The target was a MarR family DNA-binding transcriptional regulator from Salinicoccus: MDNSNLDDRLCFNLYNIQRRVNRFYSDHVLHDTDLTYTQYLVLTLLWQHEKLNLKSVAELLQLDNATVSPLVKRIESAGYVKREKDIYDQRHVYITATEAGKELEEKIGRRHTLFIDNLSLEADEIQGLLDTLKQIDSNLNKLKTTQH

The starting binder was an antibody Fv: VH: QVQLVQSGAEVKKPGSSVKVSCKASGGIVFSKRISWVRQAPGQGLEWMGWIRAKRGEKNYAQKFQGRVIITADESSNTAYMELNSLKSEDTAVYYCAKGVNVYVYSKGEFLLIQSDIWGQGTMVTVSS VL: DIVLTQTPLSLPVSLGDQASISCRSSQSIEDSYGNTELHWYLQKPGQSPKLLIYKVSIPLSGVPDRFSGSGSGTDFTLKISRVEAEDLGVYFCSQRAKSGTRTFGAGTKLELK

Predicted structure:
Amino acid sequence: MDNSNLDDRLCFNLYNIQRRVNRFYSDHVLHDTDLTYTQYLVLTLLWQHEKLNLKSVAELLQLDNATVSPLVKRIESAGYVKREKDIYDQRHVYITATEAGKELEEKIGRRHTLFIDNLSLEADEIQGLLDTLKQIDSNLNKLKTTQH
Amino acid sequence: QVQLVQSGAEVKKPGSSVKVSCKASGGIVFSKRISWVRQAPGQGLEWMGWIRAKRGEKNYAQKFQGRVIITADESSNTAYMELNSLKSEDTAVYYCAKGVNVYVYSKGEFLLIQSDIWGQGTMVTVSS
Amino acid sequence: DIVLTQTPLSLPVSLGDQASISCRSSQSIEDSYGNTELHWYLQKPGQSPKLLIYKVSIPLSGVPDRFSGSGSGTDFTLKISRVEAEDLGVYFCSQRAKSGTRTFGAGTKLELK
């Protein structure tokens, strides 16, 4: 295999696929929501968890708080999330999906299903790809730790 | 929406062969696996193999290796399962099935489920 | 080869009873990432099997709350908290391997006493 060809390089393929997935979500999944892909990921976490504070959102997305805070503010301004104090401990502020944010879940889920179906991948192929991506991520983290 | 429609029931003599068809309607299916599963009367389900015609791939269960031939005709959107050297224990309902992805609401969230669709089944009876 | 052993093979019940069906695999079916491709199907008389519970505990759309799945490693359970007439039929556990190979338990017939 000729590794001088960009089409055969792992790094280029990952970069290209990520851009194409973001474009697909923008054009076909999120087009009527005014959300970016990253803002959609934040909302996905709130669909999966009843409530989260900002630090937990940042940890789950592997981003710093400075990156996540504007994303949450934008989604809040769009009316899809809200910030509330914990009923049992008012020192804690948590982020929850609003009724409008919850109503998006079904619509976007159907569009996400159509995207996945169009890839024509089997269950074992999807899982194998995820396993390999997790291994790559783990190895990249080891390289970062070794240099420090 | 894809549906799988199978050929009608058959009565066969021992030593002969049967070829069951599975026609897909409502979409093209051969970029994914079409699986064959059988069920003898009053018994459980037994996986026989699959074909993925667009990739030229097949996989047969060891029990049926050498007796089963799974094929597809992409022009008619039809998969076939042929079982040779029939014995009375091959009397069963034969199903084709295809994997599908569905988005389901469960416990307050939507999840991507890798489900399947099944043909209606084809009864094959092997008797003298 | 993985063998799935279901118990009981026949489960006579009265409507309103709790039902519990066991599936034991001959070896662990959990993958290296904690995923367990153990599924439950219901087959009603004259029908093809239909997926009921995905990956141990995730019910499909339309599955009533009275159905629950649990388990890990080699031991898995399907419970019905209050059996209704529509629940009668044969229940199969199933395992999906990579390469698309499937294994099924022998089935448990849920039937009226």

The site ran along target helices and the loop from Ser120 to Glu122, and was rich in acidic residues. Heavy-chain CDR-H1 and CDR-H2 met the loop and nearby Asp124 and Glu125, CDR-H3 lay between Glu105 and Ala123, and light-chain CDR-L1 reached Gln127, Asp131 and Lys134. Binder residues are marked HC or LC and numbered sequentially along each chain; unmarked residues are the target's. All structures and binding outcomes here were computed, and none was measured.

Trial 1 put alanine in place of HC Tyr103 and asparagine in place of HC Phe110; predicted affinity fell sharply relative to the start. The tyrosine had rested against Gly109 and His112, and the phenylalanine against Glu105 and Glu106. The variant could not be placed reliably on the target. Losing both rings probably removed important packing, though the trial did not separate their effects.

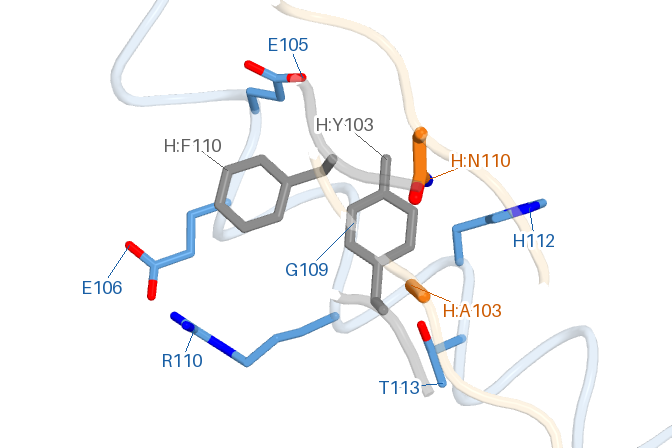
Alanine in place of HC Tyr103 and asparagine in place of HC Phe110, laid onto the earlier pose near Glu105, Gly109 and His112, with old side chains gray, new ones orange and target residues blue. Dashes in these pictures mark polar contacts in a single prediction; some don't hold up in repeat predictions, and the text doesn't count them.

In trial 2, per the model, arginine in place of HC Glu109 with asparagine in place of LC Asp31 probably boosted affinity, and both were carried forward. The old residues had only grazed the target, whereas the arginine lay against Gln48 and the asparagine hydrogen-bonded to Asp131. Removing negative charge near an acidic surface may have helped, but neither substitution was tested alone.

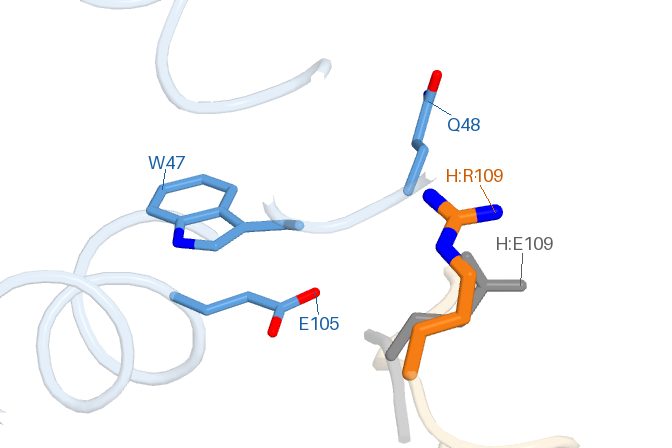
Arginine in place of HC Glu109, near Trp47, Gln48 and Glu105.

With arginine in place of HC Phe110 in trial 3, the predicted interaction was undermined. The phenylalanine had covered Glu105 and Glu106, with a hydrogen bond from its own backbone to Glu105. Arginine bonded to the Glu105 backbone and touched Gly109, but left Glu106. A flat ring apparently suited this patch better than a flexible, charged chain.

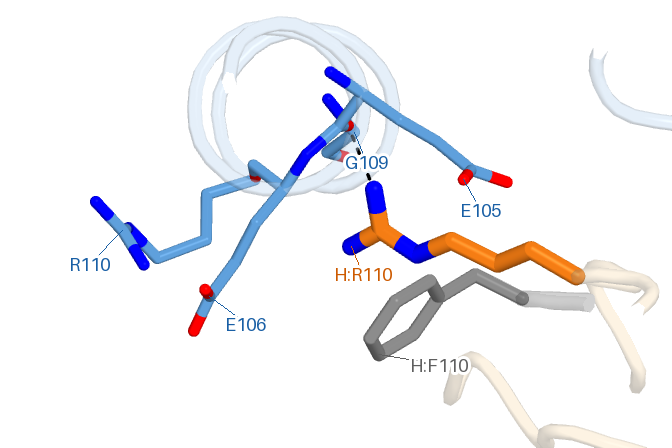
Arginine in place of HC Phe110, near Glu105, Glu106 and Gly109.

Trial 4 put asparagine in place of HC Ser31; predicted affinity roughly matched the best design so far. Both residues hydrogen-bonded to Ser120, and the asparagine's added packing there brought no clear benefit. Serine stayed.

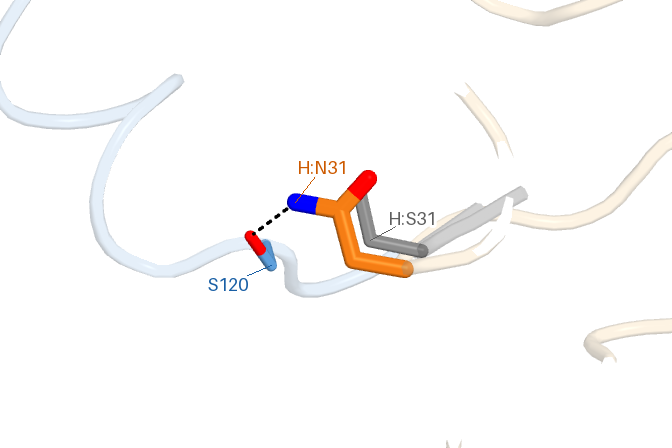
Asparagine in place of HC Ser31, beside Ser120.

In trial 5, threonine in place of HC Leu112 probably raised affinity, according to the model, and was kept. Leucine had leaned on Thr113 and Ile116. Threonine gave up Ile116 but added a hydrogen bond to Thr113, suggesting that a small hydroxyl side chain suited this polar neighbour. HC Asn101 also settled against Asp117 and HC Tyr103 against Arg110, although LC Asn31 lost its bond to Asp131.

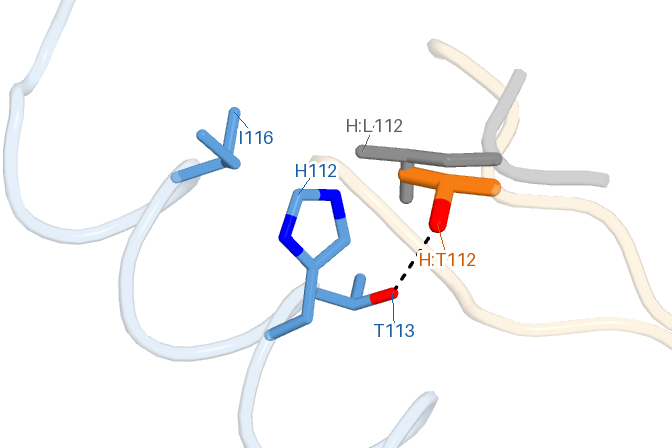
Threonine in place of HC Leu112, near His112, Thr113 and Ile116.

Leucine in place of HC Arg109, in trial 6, left the modelled interaction essentially undisturbed. By then the arginine had no consistent partner, and leucine only brushed Trp47 and Gln48. Positive charge seemed unnecessary here, but with no gain the arginine remained.

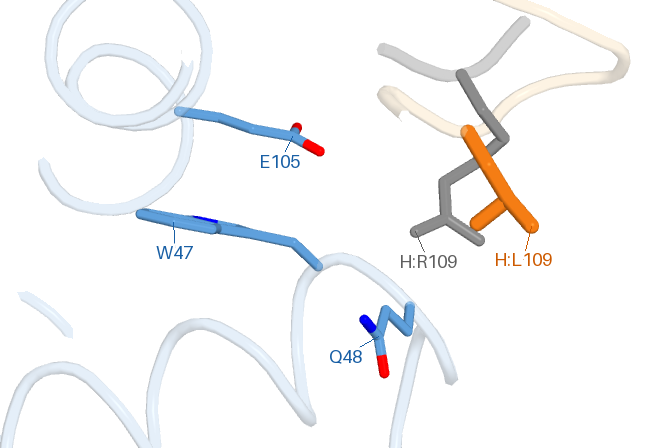
Leucine in place of HC Arg109, near Trp47, Gln48 and Glu105.

Trial 7 put leucine in place of LC Tyr33; computed affinity was about level with the best design so far. Leucine kept contact with Leu130 and Lys134 but lost the packing against Asp131 and the hydrogen bonds to the backbones of Leu130 and Asp131. Those bonds apparently gave little net benefit. Tyrosine was retained.

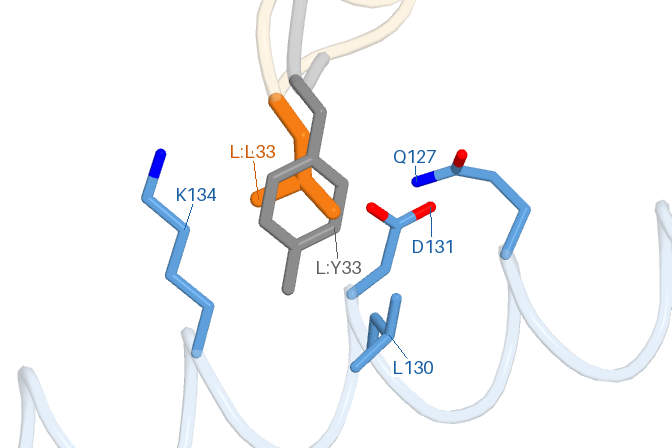
Leucine in place of LC Tyr33, near Leu130, Asp131 and Lys134.

Per the model, alanine in place of HC Gln114 probably lowered affinity in trial 8. Glutamine had sat against Ala123, which the shorter alanine hardly reached. HC Asn101 also lost its backbone hydrogen bond to Asp117, and HC Thr112 its packing against Thr113, although LC Asn31 regained its bond to Asp131. The glutamine may therefore have helped seat the wider CDR-H3 loop.

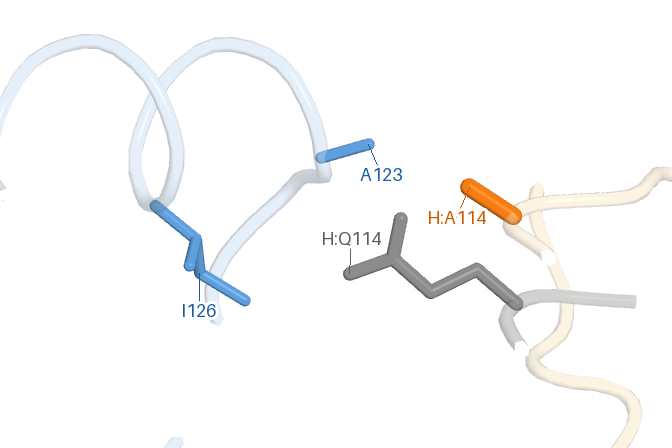
Alanine in place of HC Gln114, near Ala123 and Ile126.

With threonine in place of LC Ser32 in trial 9, the predicted interaction was little changed. Serine had only skimmed Asp131, and threonine found no lasting contact, so its extra methyl group seemed to have nothing to engage. The substitution was not kept.

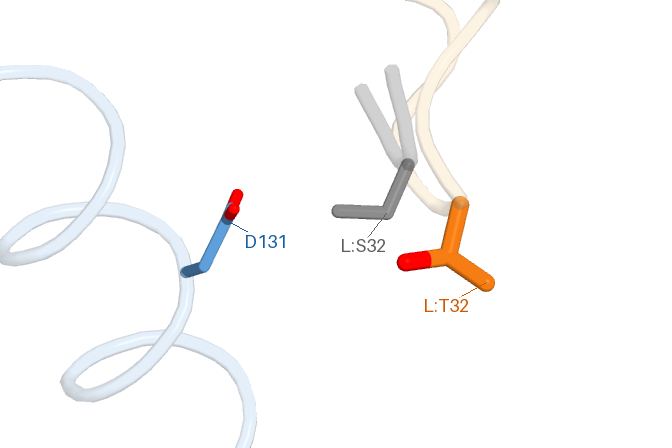
Threonine in place of LC Ser32, near Asp131.

Trial 10 put leucine in place of HC Tyr103; predicted affinity increased relative to the best design so far, and leucine was carried forward. Tyrosine had spread across Glu106, Gly109, Arg110 and Thr113 and hydrogen-bonded to the Glu105 backbone. Leucine touched only Gly109 and Arg110, while HC Phe110 recovered its backbone hydrogen bond to Glu105. The more compact hydrophobic residue may have let the loop sit better against the helix.

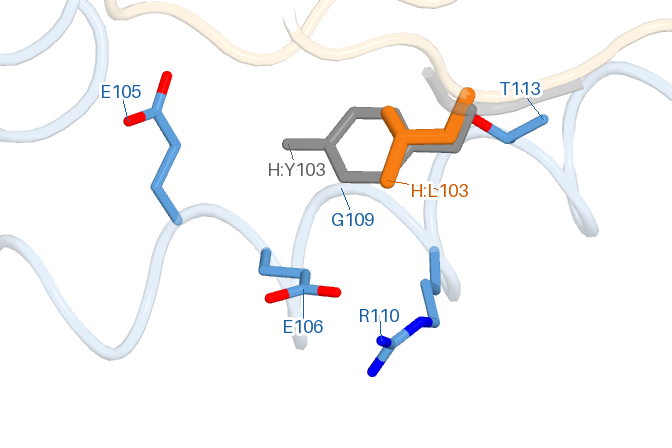
Leucine in place of HC Tyr103, near Glu105, Gly109 and Arg110.

In trial 11, tyrosine in place of HC Leu103 with arginine in place of HC Phe110 probably lowered affinity greatly, per the model. Tyrosine resumed its earlier contacts, and arginine formed a salt bridge with Glu105, but the phenylalanine's backbone bond to Glu105 and its contact with Glu106 disappeared. Each incoming residue had been the poorer choice on its own, in trials 10 and 3, so both plausibly contributed.

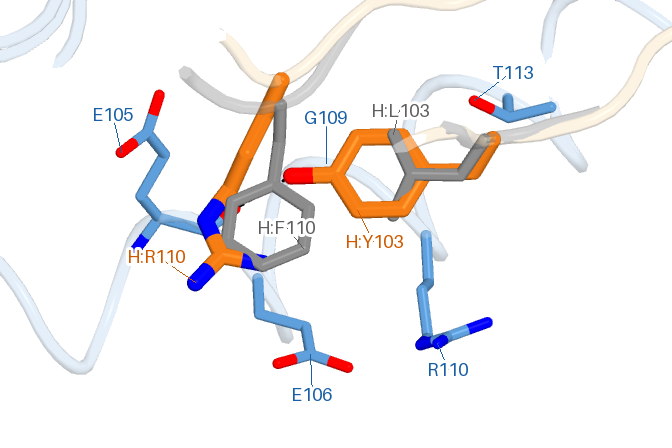
Tyrosine in place of HC Leu103 and arginine in place of HC Phe110, near Glu105, Glu106 and Gly109.

Due to asparagine in place of HC Arg33, the modelled interaction weakened in trial 12. The backbone hydrogen bond and packing with Glu122 survived, but the salt bridge to Asp124 did not. HC Arg52 picked up Asp124 while losing its bond to the Ser120 backbone, and HC Gln114 came off Ala123. This rearrangement apparently could not make up for the missing positive charge.

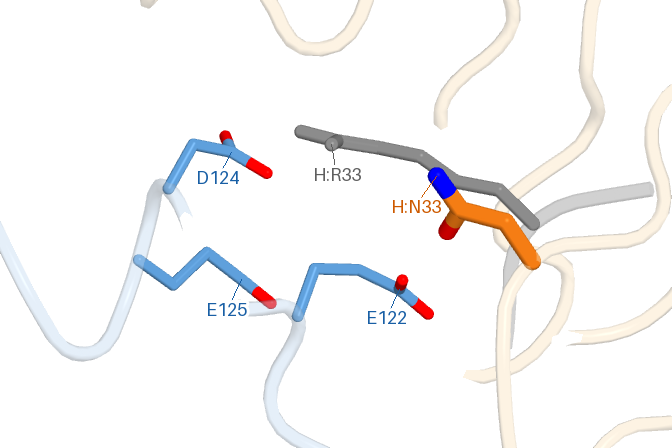
Asparagine in place of HC Arg33, near Glu122, Asp124 and Glu125.

Trial 13 put isoleucine in place of HC Arg109; expected affinity stayed close to that of the best design so far. Arginine had made glancing contact with Trp47, Gln48 and Glu105, while isoleucine rested against Gln48. As in trial 6, the position appeared tolerant, and arginine stayed.

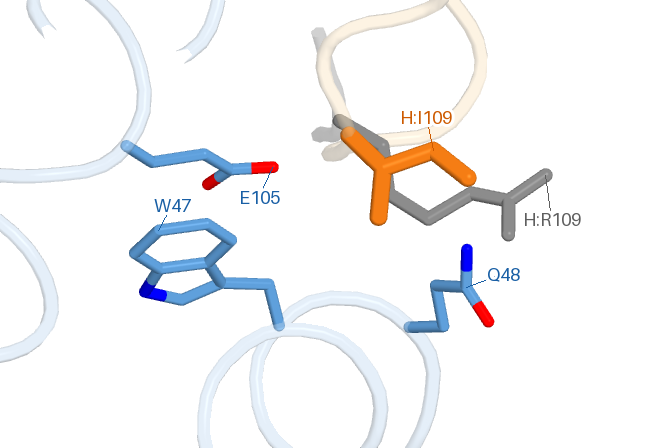
Isoleucine in place of HC Arg109, near Trp47, Gln48 and Glu105.

According to the model, tyrosine in place of HC Thr112 probably cut affinity severely in trial 14. The hydrogen bond to Thr113 gave way to one with His112, and the ring met Ile116, Ile126 and Leu130 in a shifted pose. HC Lys32 gained a salt bridge to Glu122, but HC Arg55 lost its bridge to Glu125 and HC Asn101 its packing against Asp117. The ring was probably too bulky for the earlier arrangement.

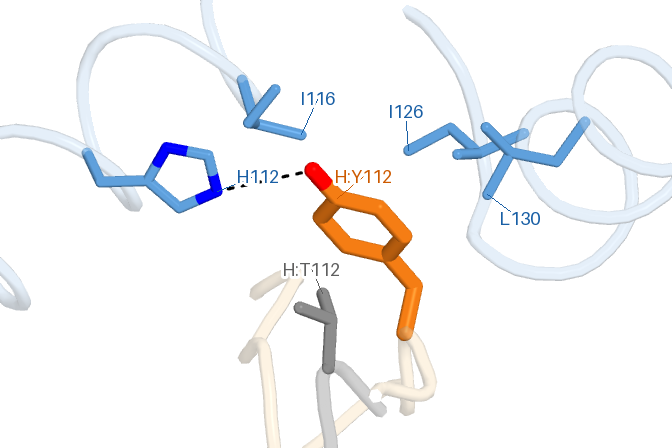
Tyrosine in place of HC Thr112, with the old binder laid onto the new pose, near His112, Ile116, Ile126 and Leu130.

Histidine in place of LC Asn31, in trial 15, left the computed interaction largely undisturbed. Asparagine by then lay at the fringe of Gln127 and Asp131. Histidine made firmer contact with Gln127 to no evident advantage and was not adopted.

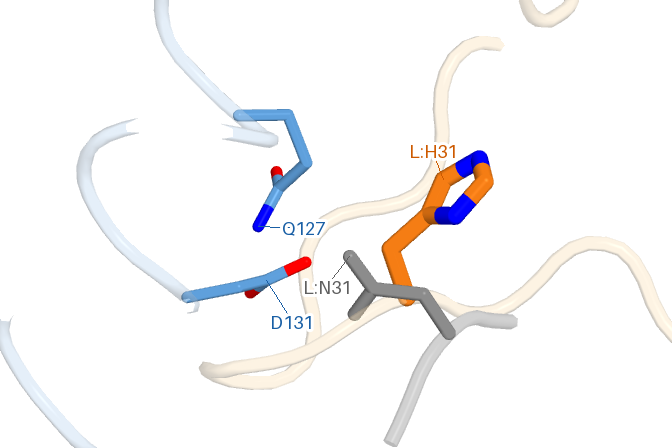
Histidine in place of LC Asn31, near Gln127 and Asp131.

Trial 16 put glycine in place of LC Ala97 in CDR-L3; predicted affinity about matched the best design so far. Either residue scarcely reached Asp124. New hydrogen bonds from LC Ser32 to Asp131 and from LC Tyr33 to the Leu130 backbone brought no clear gain, and alanine remained.

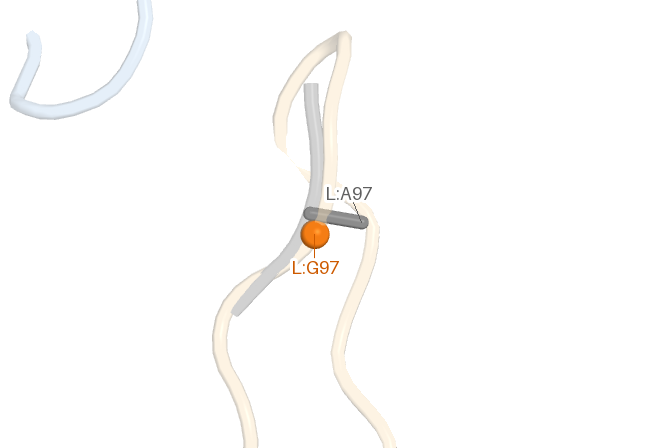
Glycine in place of LC Ala97, with no target residue close enough to be drawn.

In trial 17, isoleucine in place of HC Val100 with threonine in place of HC Val102 probably did not alter affinity much, per the model. Before and after, the first position only grazed Asp117 and the second Thr113, which may explain why added bulk and polarity mattered little. Both valines were kept.

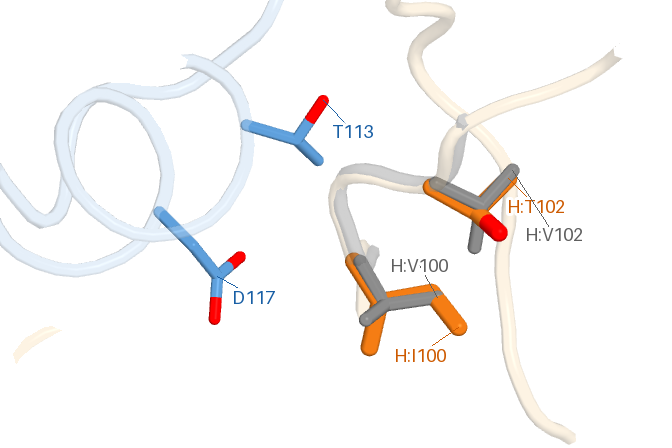
Isoleucine in place of HC Val100 and threonine in place of HC Val102, near Thr113 and Asp117.

The best design overall came from trial 10 and carried HC Leu103, HC Arg109, HC Thr112 and LC Asn31. Its interface was modelled with confidence, and its predicted binding was far better than that of the start.

Its sequence was: VH: QVQLVQSGAEVKKPGSSVKVSCKASGGIVFSKRISWVRQAPGQGLEWMGWIRAKRGEKNYAQKFQGRVIITADESSNTAYMELNSLKSEDTAVYYCAKGVNVLVYSKGRFLTIQSDIWGQGTMVTVSS VL: DIVLTQTPLSLPVSLGDQASISCRSSQSIENSYGNTELHWYLQKPGQSPKLLIYKVSIPLSGVPDRFSGSGSGTDFTLKISRVEAEDLGVYFCSQRAKSGTRTFGAGTKLELK

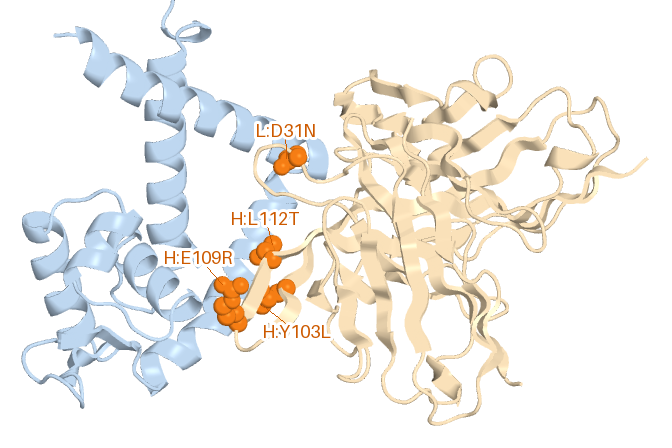
The whole final complex, with the target pale blue, the binder pale orange and the side chains that differ from the start as orange spheres.

The predictions favored a CDR-H3 fitted closely to the stretch from Glu105 to Ala123. That meant a compact hydrophobic side chain at HC 103 against Gly109 and Arg110, phenylalanine at HC 110 over Glu105 and Glu106, a small hydrogen-bonding residue at HC 112 facing Thr113, and glutamine at HC 114 reaching Ala123. They also favored positive charge at HC 33 opposite Asp124. HC Arg52 and HC Arg55 paired with Glu125, though neither was varied.

The predictions argued against a bulky ring at HC 112, arginine at HC 110 despite its acidic neighbours, trimming HC 114 to alanine, and removing the large side chains at HC 103 and HC 110 together. Replacing the acidic residues at HC 109 and LC 31 helped as a pair, after which the choice of side chain there mattered little. The other light-chain positions tried, along with HC 31, HC 100 and HC 102, tolerated their substitutions, and extra contacts at these margins did not by themselves improve predicted affinity.